# Fitting a Minibinder to an LLM Class Flavin-Dependent Oxidoreductase

The starting design was a 70-residue minibinder that lay with two helices and their connecting loop against an LLM class flavin-dependent oxidoreductase from Eubacteriales, possibly just one domain of that protein. All structures and outcomes here were computed, and none was measured in a laboratory.

Target sequence: MKRANARNYGHEVKGYIIANGITLTCMAAQLAEKYGWSRCMQNLSGKLRRGTFSYTEAVEIADILGYDIVWKKRKC

Starting design: MEVVFRLEVNGNEIEVKTRSDNIQDLLRAFPQFVDLVDDARDDDDDDDDDIDVIIDKQFESFLRRIRASS

This is the structural model for those sequences.
């Protein structure tokens, strides 16, 4: 059921963009320049709202923000 | 300093108003506003792209205000 997963990781990524003081318009422009994304801000905002971005796209966003994505192995 | 973020979504008026001398309190108000707006809108709504533009412009205005006051 889609409702059970309404809190997707797009909300978390949008939170990191906001925390770094970057508009989605500026973010979309930088993604377009470095990684060939659409310059249309609505393309980015739609992906974040729906959570429809790939892992690769998440890494590209993180790179522009200056983050590394780290996998932590859980203990039992 | 007082900041107000306001938007009407699906007949619901969403408003976050914060008054503080601490810039970090003011910065935290915007994620709260975004969360409330996201909760009020429908993922299937045709207006969602327009709402995203409005939110982004409000954020830009807010950032300029904070930067001018620091």
């Amino acid at each position: 059921m889609k409702r059970a997963n309404a809190r997707n990781y797009g909300h978390e990524v949008k939170g990191y963009i906001i925390a770094n003081g970057i508009t989605l318009t500026c973010m979309a422009a930088q993604l377009a320049e470095k990684y060939g994304w659409s310059r249309c801000m609505q393309n980015l905002s739609g992906k974040l709202r729906r959570g429809t971005f790939s892992y690769t796209e998440a890494v590209e966003i993180a790179d522009i923000l200056g983050y590394d994505i780290v996998w932590k192995k859980r203990k039992c | 300093m007082e900041v107000v973020f306001r938007l009407e979504v699906n007949g619901n008026e969403i408003e976050v108003k914060t008054r503080s001398d601490n810039i970090q309190d003011l910065l935290r108000a915007f994620p709260q506003f975004v969360d409330l707006v996201d909760d009020a809108r429908d993922d299937d709504d045709d207006d969602d792209d327009d709402i995203d533009v409005i939110i982004d412009k409000q954020f830009e205005s807010f950032l300029r205000r904070i930067r001018a006051s620091s």

The binder's first helix rested F30 and P31 on the target's I18, while its D35 and D38 reached the target's H11 and K14. Its second helix began with aspartates gathered around the target's R49, crossed M41 and Q42, and continued along the stretch from G21 to T25. Each round altered the template, meaning the best design so far, and was judged against it.

## The connecting loop and the first helix

Round 1 made the binder replacement D45E, which was predicted to be a wash. Neither the aspartate nor the longer glutamate held a steady contact with the target from this loop position, and the charge was unchanged. The starting design remained the template.

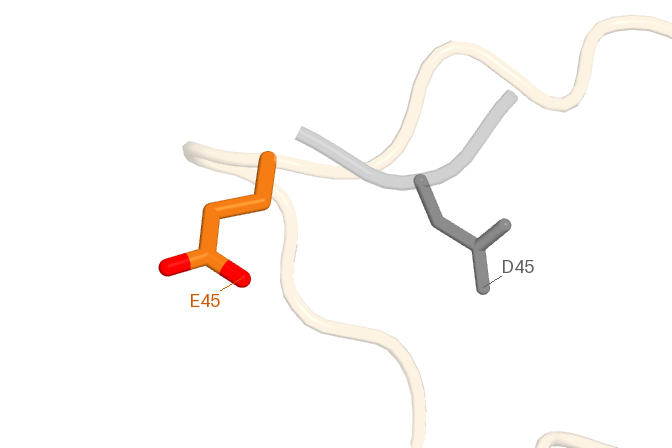
D45E lies too far from the target for any of its residues to be drawn; close-ups show old side chains in gray, new ones in orange and target residues in blue. Dashes in these pictures mark polar contacts in a single prediction; the text counts only contacts that most of the models share.

In round 2, the D38Y variant's predicted binding fell far below the template's. D38, on the first helix, had formed a salt bridge with the target's K14, and the variant could not be placed reliably on the target. Tyrosine removed the charge and added a bulky ring, either of which may have been responsible.

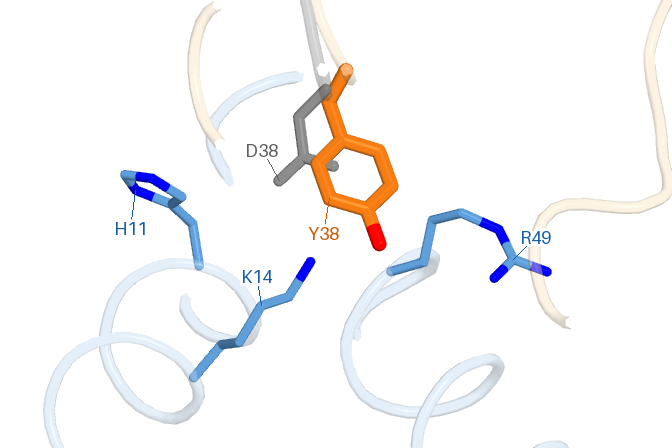
D38Y is laid onto the earlier pose near target residues H11, K14 and R49.

## The second helix and its neighbors

Round 3 assessed D56V, and the modelled binder greatly underperformed the template, with no dependable binding arrangement. D56 had nestled against the target's T23 and L24, hydrogen bonding to the backbone of L24 and T25 and to the T25 side chain. Valine's side chain can make none of these bonds.

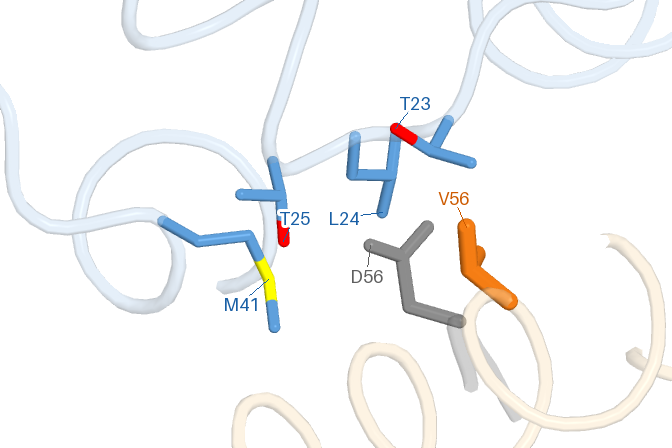
D56V is laid onto the earlier pose beside target residues T23, L24 and T25.

Round 4 examined D56N, and the predicted result was a large loss. Asparagine has nearly the shape of aspartate, yet the complex became uncertain again. The target's L24 and T25 begin a helix, where exposed backbone NH groups favor a negative partner, so the site probably needed the full carboxylate.

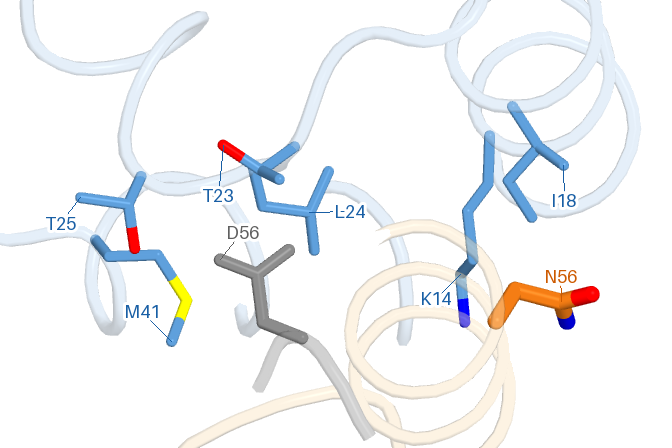
D56N is laid onto the earlier pose, with target residues T23, L24 and T25 among those drawn.

Round 5 combined R41A and D52E, a probable severe impairment. The binder's R41 had leaned on the target's R49 from the loop, while D52 had hydrogen bonded to the target's S45 and formed a salt bridge with R49. No clear pose remained. Shortening the arginine or lengthening the acid could each have disturbed this cluster.

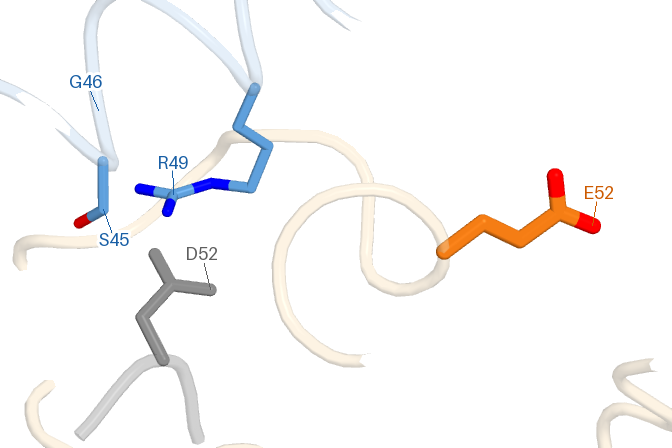
D52E is laid onto the earlier pose near target residues S45, G46 and R49.

In round 6, the variant carrying V53E and D56R was predicted to bind much less well than the template, and its placement was unresolved. A charge replaced the valine that had sat against the target's M41 and Q42, and a long cation replaced the aspartate at L24 and T25. The earlier losses at position 56 suggested that D56R could suffice, leaving the effect of V53E unknown.

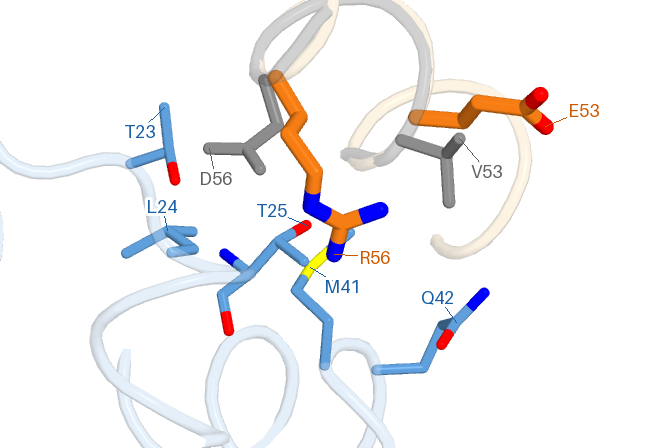
V53E and D56R are laid onto the earlier pose by target residues T23 to T25, M41 and Q42.

Round 7 assessed F59I, and the binder fared far worse in the prediction, losing any trustworthy fit. The F59 ring had covered the target's I18, G21, I22 and T23. Isoleucine is also hydrophobic but branches close to the backbone, so this patch seemed to need a flat side chain more than a merely oily one.

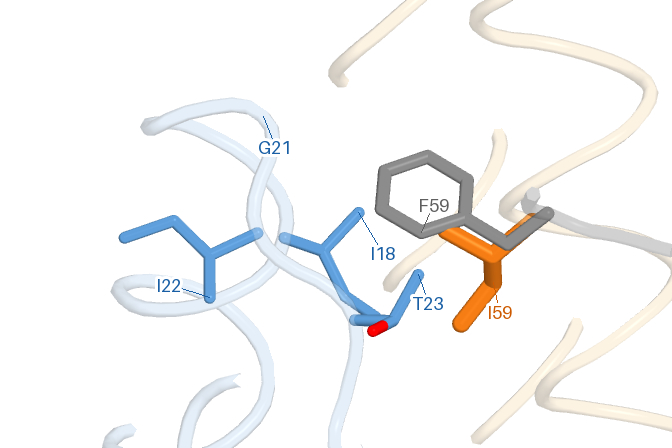
F59I is shown with target residues I18, G21, I22 and T23.

Round 8 examined P31F with D56Q, and the computed result was a heavy loss without a settled pose. A large ring replaced the binder's compact proline at the target's I18, and a longer, neutral amide replaced the carboxylate at L24 and T25. The latter was a plausible cause, so P31F could not be judged separately.

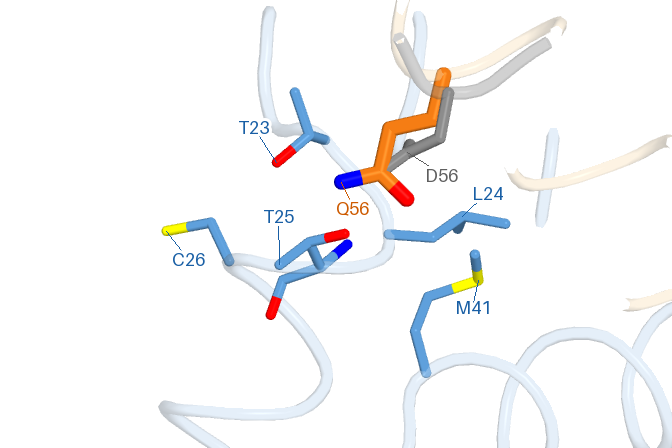
D56Q is laid onto the earlier pose near target residues T23, L24, T25 and C26.

## Around the target's R49 and G21

Round 9 introduced R41Q alone, a probable major impairment. The binder's arginine had sat close to the target's positively charged K14 and R49, so a neutral residue might have relieved repulsion. Instead, the variant lacked a convincing pose. Arginine may have mattered through its contact with R49 or by steadying the acidic loop, but the contacts did not settle this.

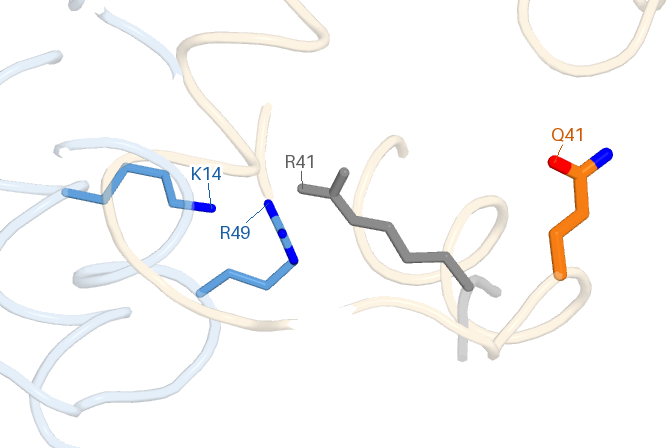
R41Q is laid onto the earlier pose near target residues K14 and R49.

In round 10, predicted binding of the V34S and L63F variant trailed the template's by a wide margin, and its position on the target was uncertain. The binder's V34 had only grazed the target's K14 and I18, while L63 had rested on G21. A polar serine at the first site or an oversized ring at the second could have been responsible.

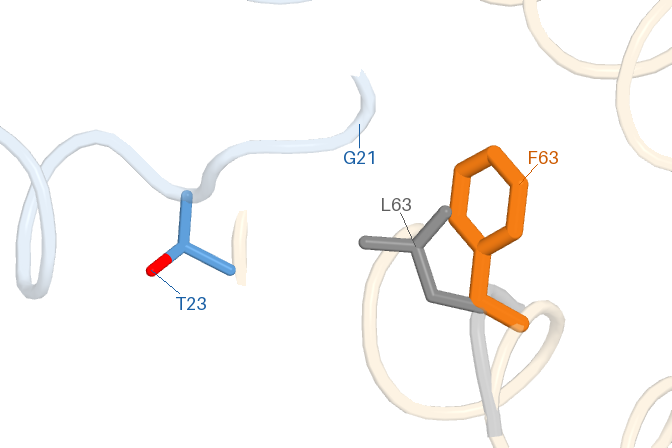
L63F is laid onto the earlier pose next to target residues G21 and T23.

Round 11 assessed D52H with R67H, and the modelled binder fell far short of the template, with no reliable complex. D52 had linked the target's S45 and R49, and R67 had hydrogen bonded to the backbone of its G21. Histidine has neither the acid's negative charge nor the arginine's reach, and the two effects could not be separated.

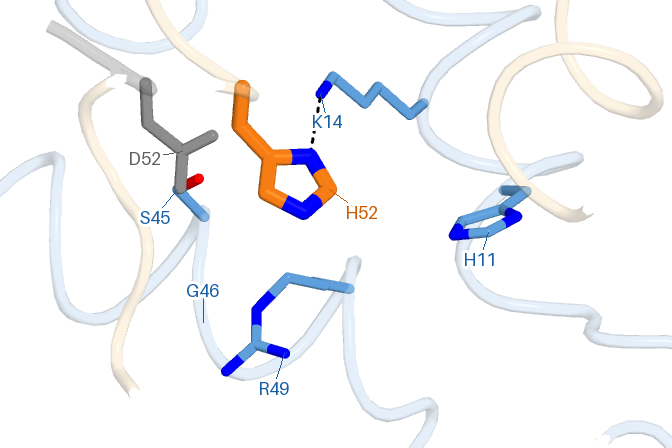
D52H is shown with target residues S45, G46 and R49, along with H11 and K14.

Round 12 examined D49S with D56N, and the prediction was a steep loss with no secure placement. The binder's D49 had touched the target's Q42 and paired with its R49, a salt bridge that serine cannot form. D56N had already been very costly alone, so little was learned about D49S.

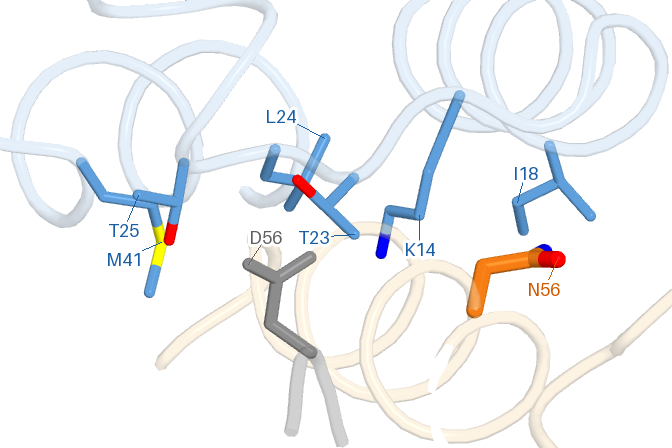
D56N, here from the paired replacement, is laid onto the earlier pose near target residues T23, L24 and T25.

## The near end of the second helix

Round 13 made V53S, a probable impairment. Valine had fitted against the target's M41 and Q42, whereas serine only brushed M41. The binder's D35, D38 and D52 picked up contacts with the target's H11, R49 and M41, respectively, but its D49 lost the salt bridge with R49. The small polar residue apparently left this spot underfilled.

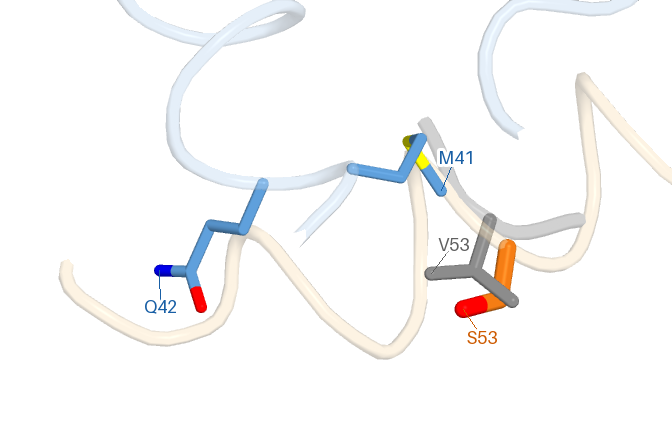
V53S is shown beside target residues M41 and Q42.

In round 14, the variant with D45E and D48G outperformed the template in predicted binding. E45 still made no steady contact, and G48 scarcely reached the target's R49, with which D48 had formed a salt bridge. Since D45E alone had been neutral, D48G was the likelier contributor, although it was not tried alone. The lost contact did not explain the gain; glycine may have eased the turn into the helix or reduced crowding among the acids. Both replacements entered the template.

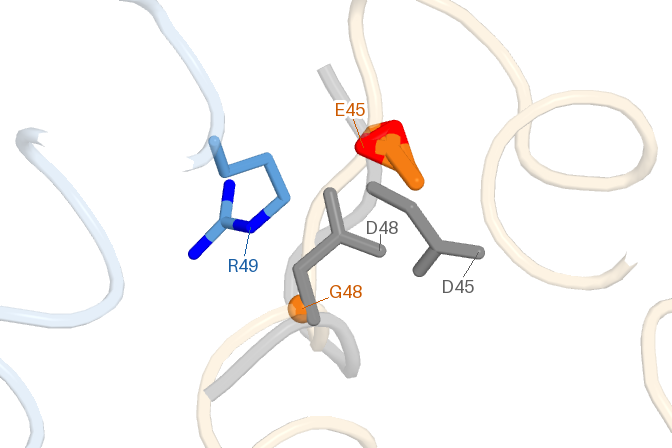
D48G and D45E are shown with target residue R49.

Round 15 assessed V53R, and the binder was predicted to underperform the new template badly. Arginine kept valine's contact with the target's M41 but not with Q42. The binder's D43 gained a salt bridge with the target's R3 and its D52 met M41, but D38 lost its hold on H11 and D49 its bridge to R49. Together with V53S, this suggested a spot suited to a compact nonpolar side chain.

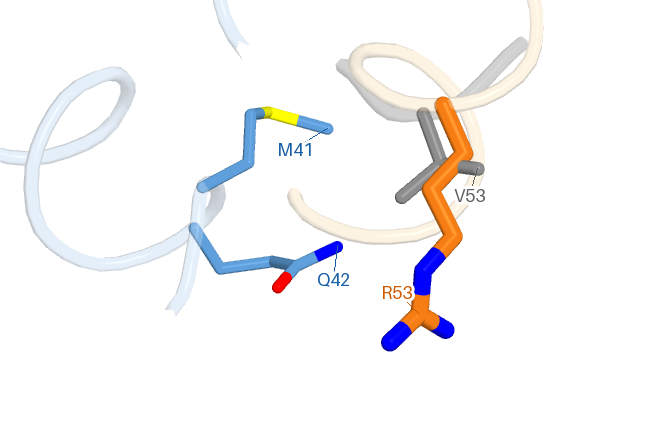
V53R is shown beside target residues M41 and Q42.

Round 16 examined F30P with D49W, and the modelled result was a large loss that left the pose undefined. Proline removed the binder's ring from the target's I18 and may have distorted the first helix. Tryptophan put a bulky neutral group where an acid had met the target's Q42 and R49. Either could account for the loss.

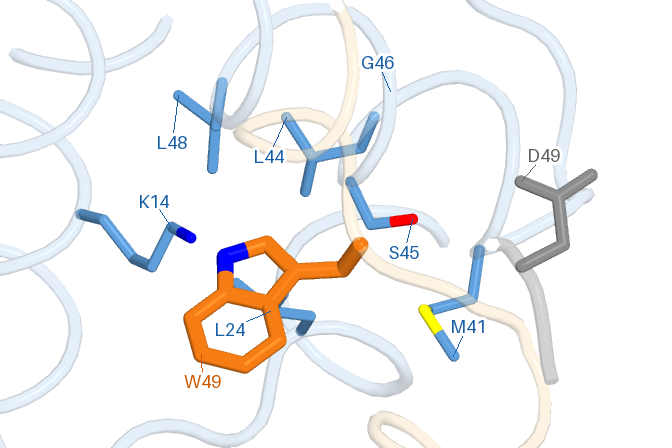
D49W is laid onto the earlier pose, with target residues M41, L44, S45 and G46 among those drawn.

## The patch from I18 to T23

Round 17 introduced F59H, a probable large improvement. Histidine retained phenylalanine's contacts with the target's I18 and T23 while giving up G21 and I22. Elsewhere, the binder's D43 and G48 gained backbone hydrogen bonds to the target's R49. Lost were the contacts of the binder's V34 with K14 and R41 with R49, and the hydrogen bond from D38 to H11. A smaller, more polar ring may have kept the flat shape that isoleucine lacked while letting the binder settle differently. F59H joined the template.

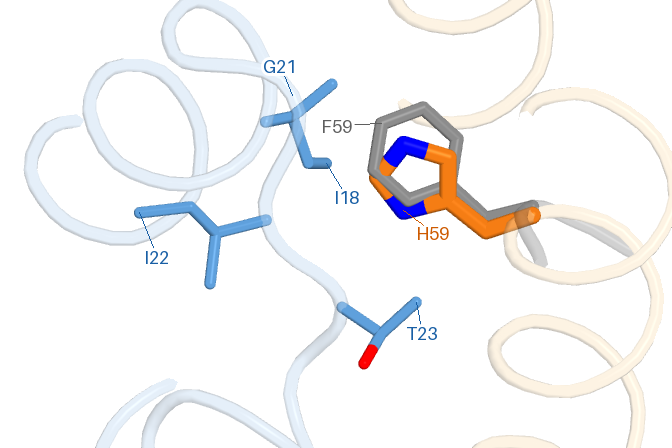
F59H is shown with target residues I18, G21, I22 and T23.

In round 18, the L63F variant's predicted binding lagged far behind the template's, and no credible pose emerged. The binder's leucine had lain on the target's G21, where the absence of a side chain allows a close approach. A rigid ring probably did not fit there, which could also explain round 10.

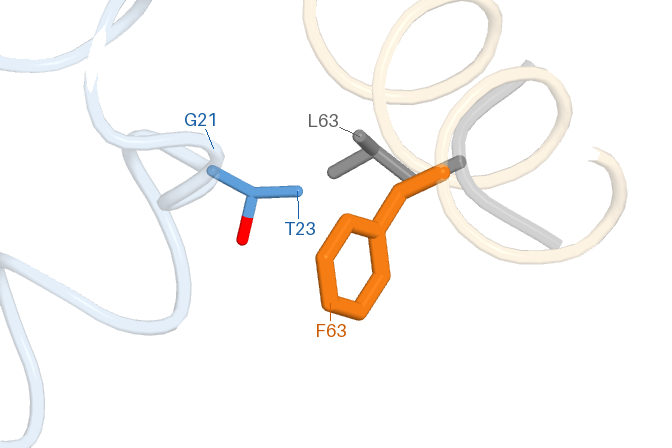
L63F is shown with target residues G21 and T23.

## What the target's surface favored

The best design overall came from round 17 and carried D45E, D48G and F59H. It had a confidently modelled interface and was predicted to bind far better than the starting design.

Final design: MEVVFRLEVNGNEIEVKTRSDNIQDLLRAFPQFVDLVDDARDDDEDDGDDIDVIIDKQHESFLRRIRASS

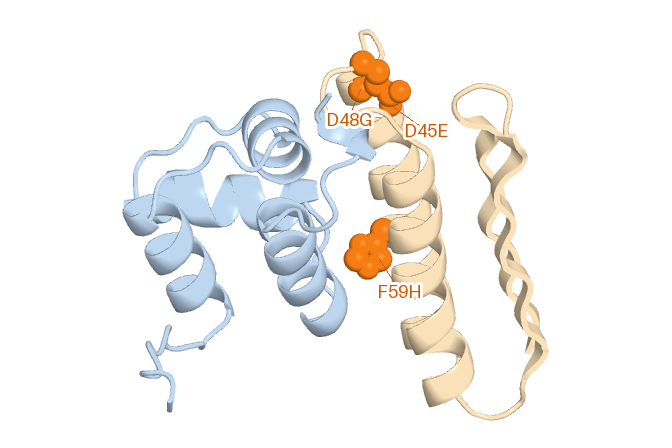
The final complex shows the target in pale blue, the binder in pale orange and the side chains changed from the start as orange spheres.

The predictions favored aspartate at binder position 56, facing the start of the target's helix at L24 and T25, where even asparagine was a poor substitute. They also favored keeping D38 opposite the target's K14 and, without a clear reason, R41 in the loop. The binder's D49 and D52 paired with the target's R49, and its F30, P31, V34 and R67 lined the I18 and G21 region, but these were only ever changed in combination. Position 48 did not need an acid, and glycine there was part of a predicted gain.

Elsewhere, the predictions favored modest side chains of the appropriate shape: valine at binder position 53 against the target's M41 and Q42, a small flat histidine at 59 over I18 and T23, and leucine at 63 on G21. They argued against removing the carboxylate at 56, and against tyrosine at 38, serine or arginine at 53, isoleucine at 59 and phenylalanine at 63.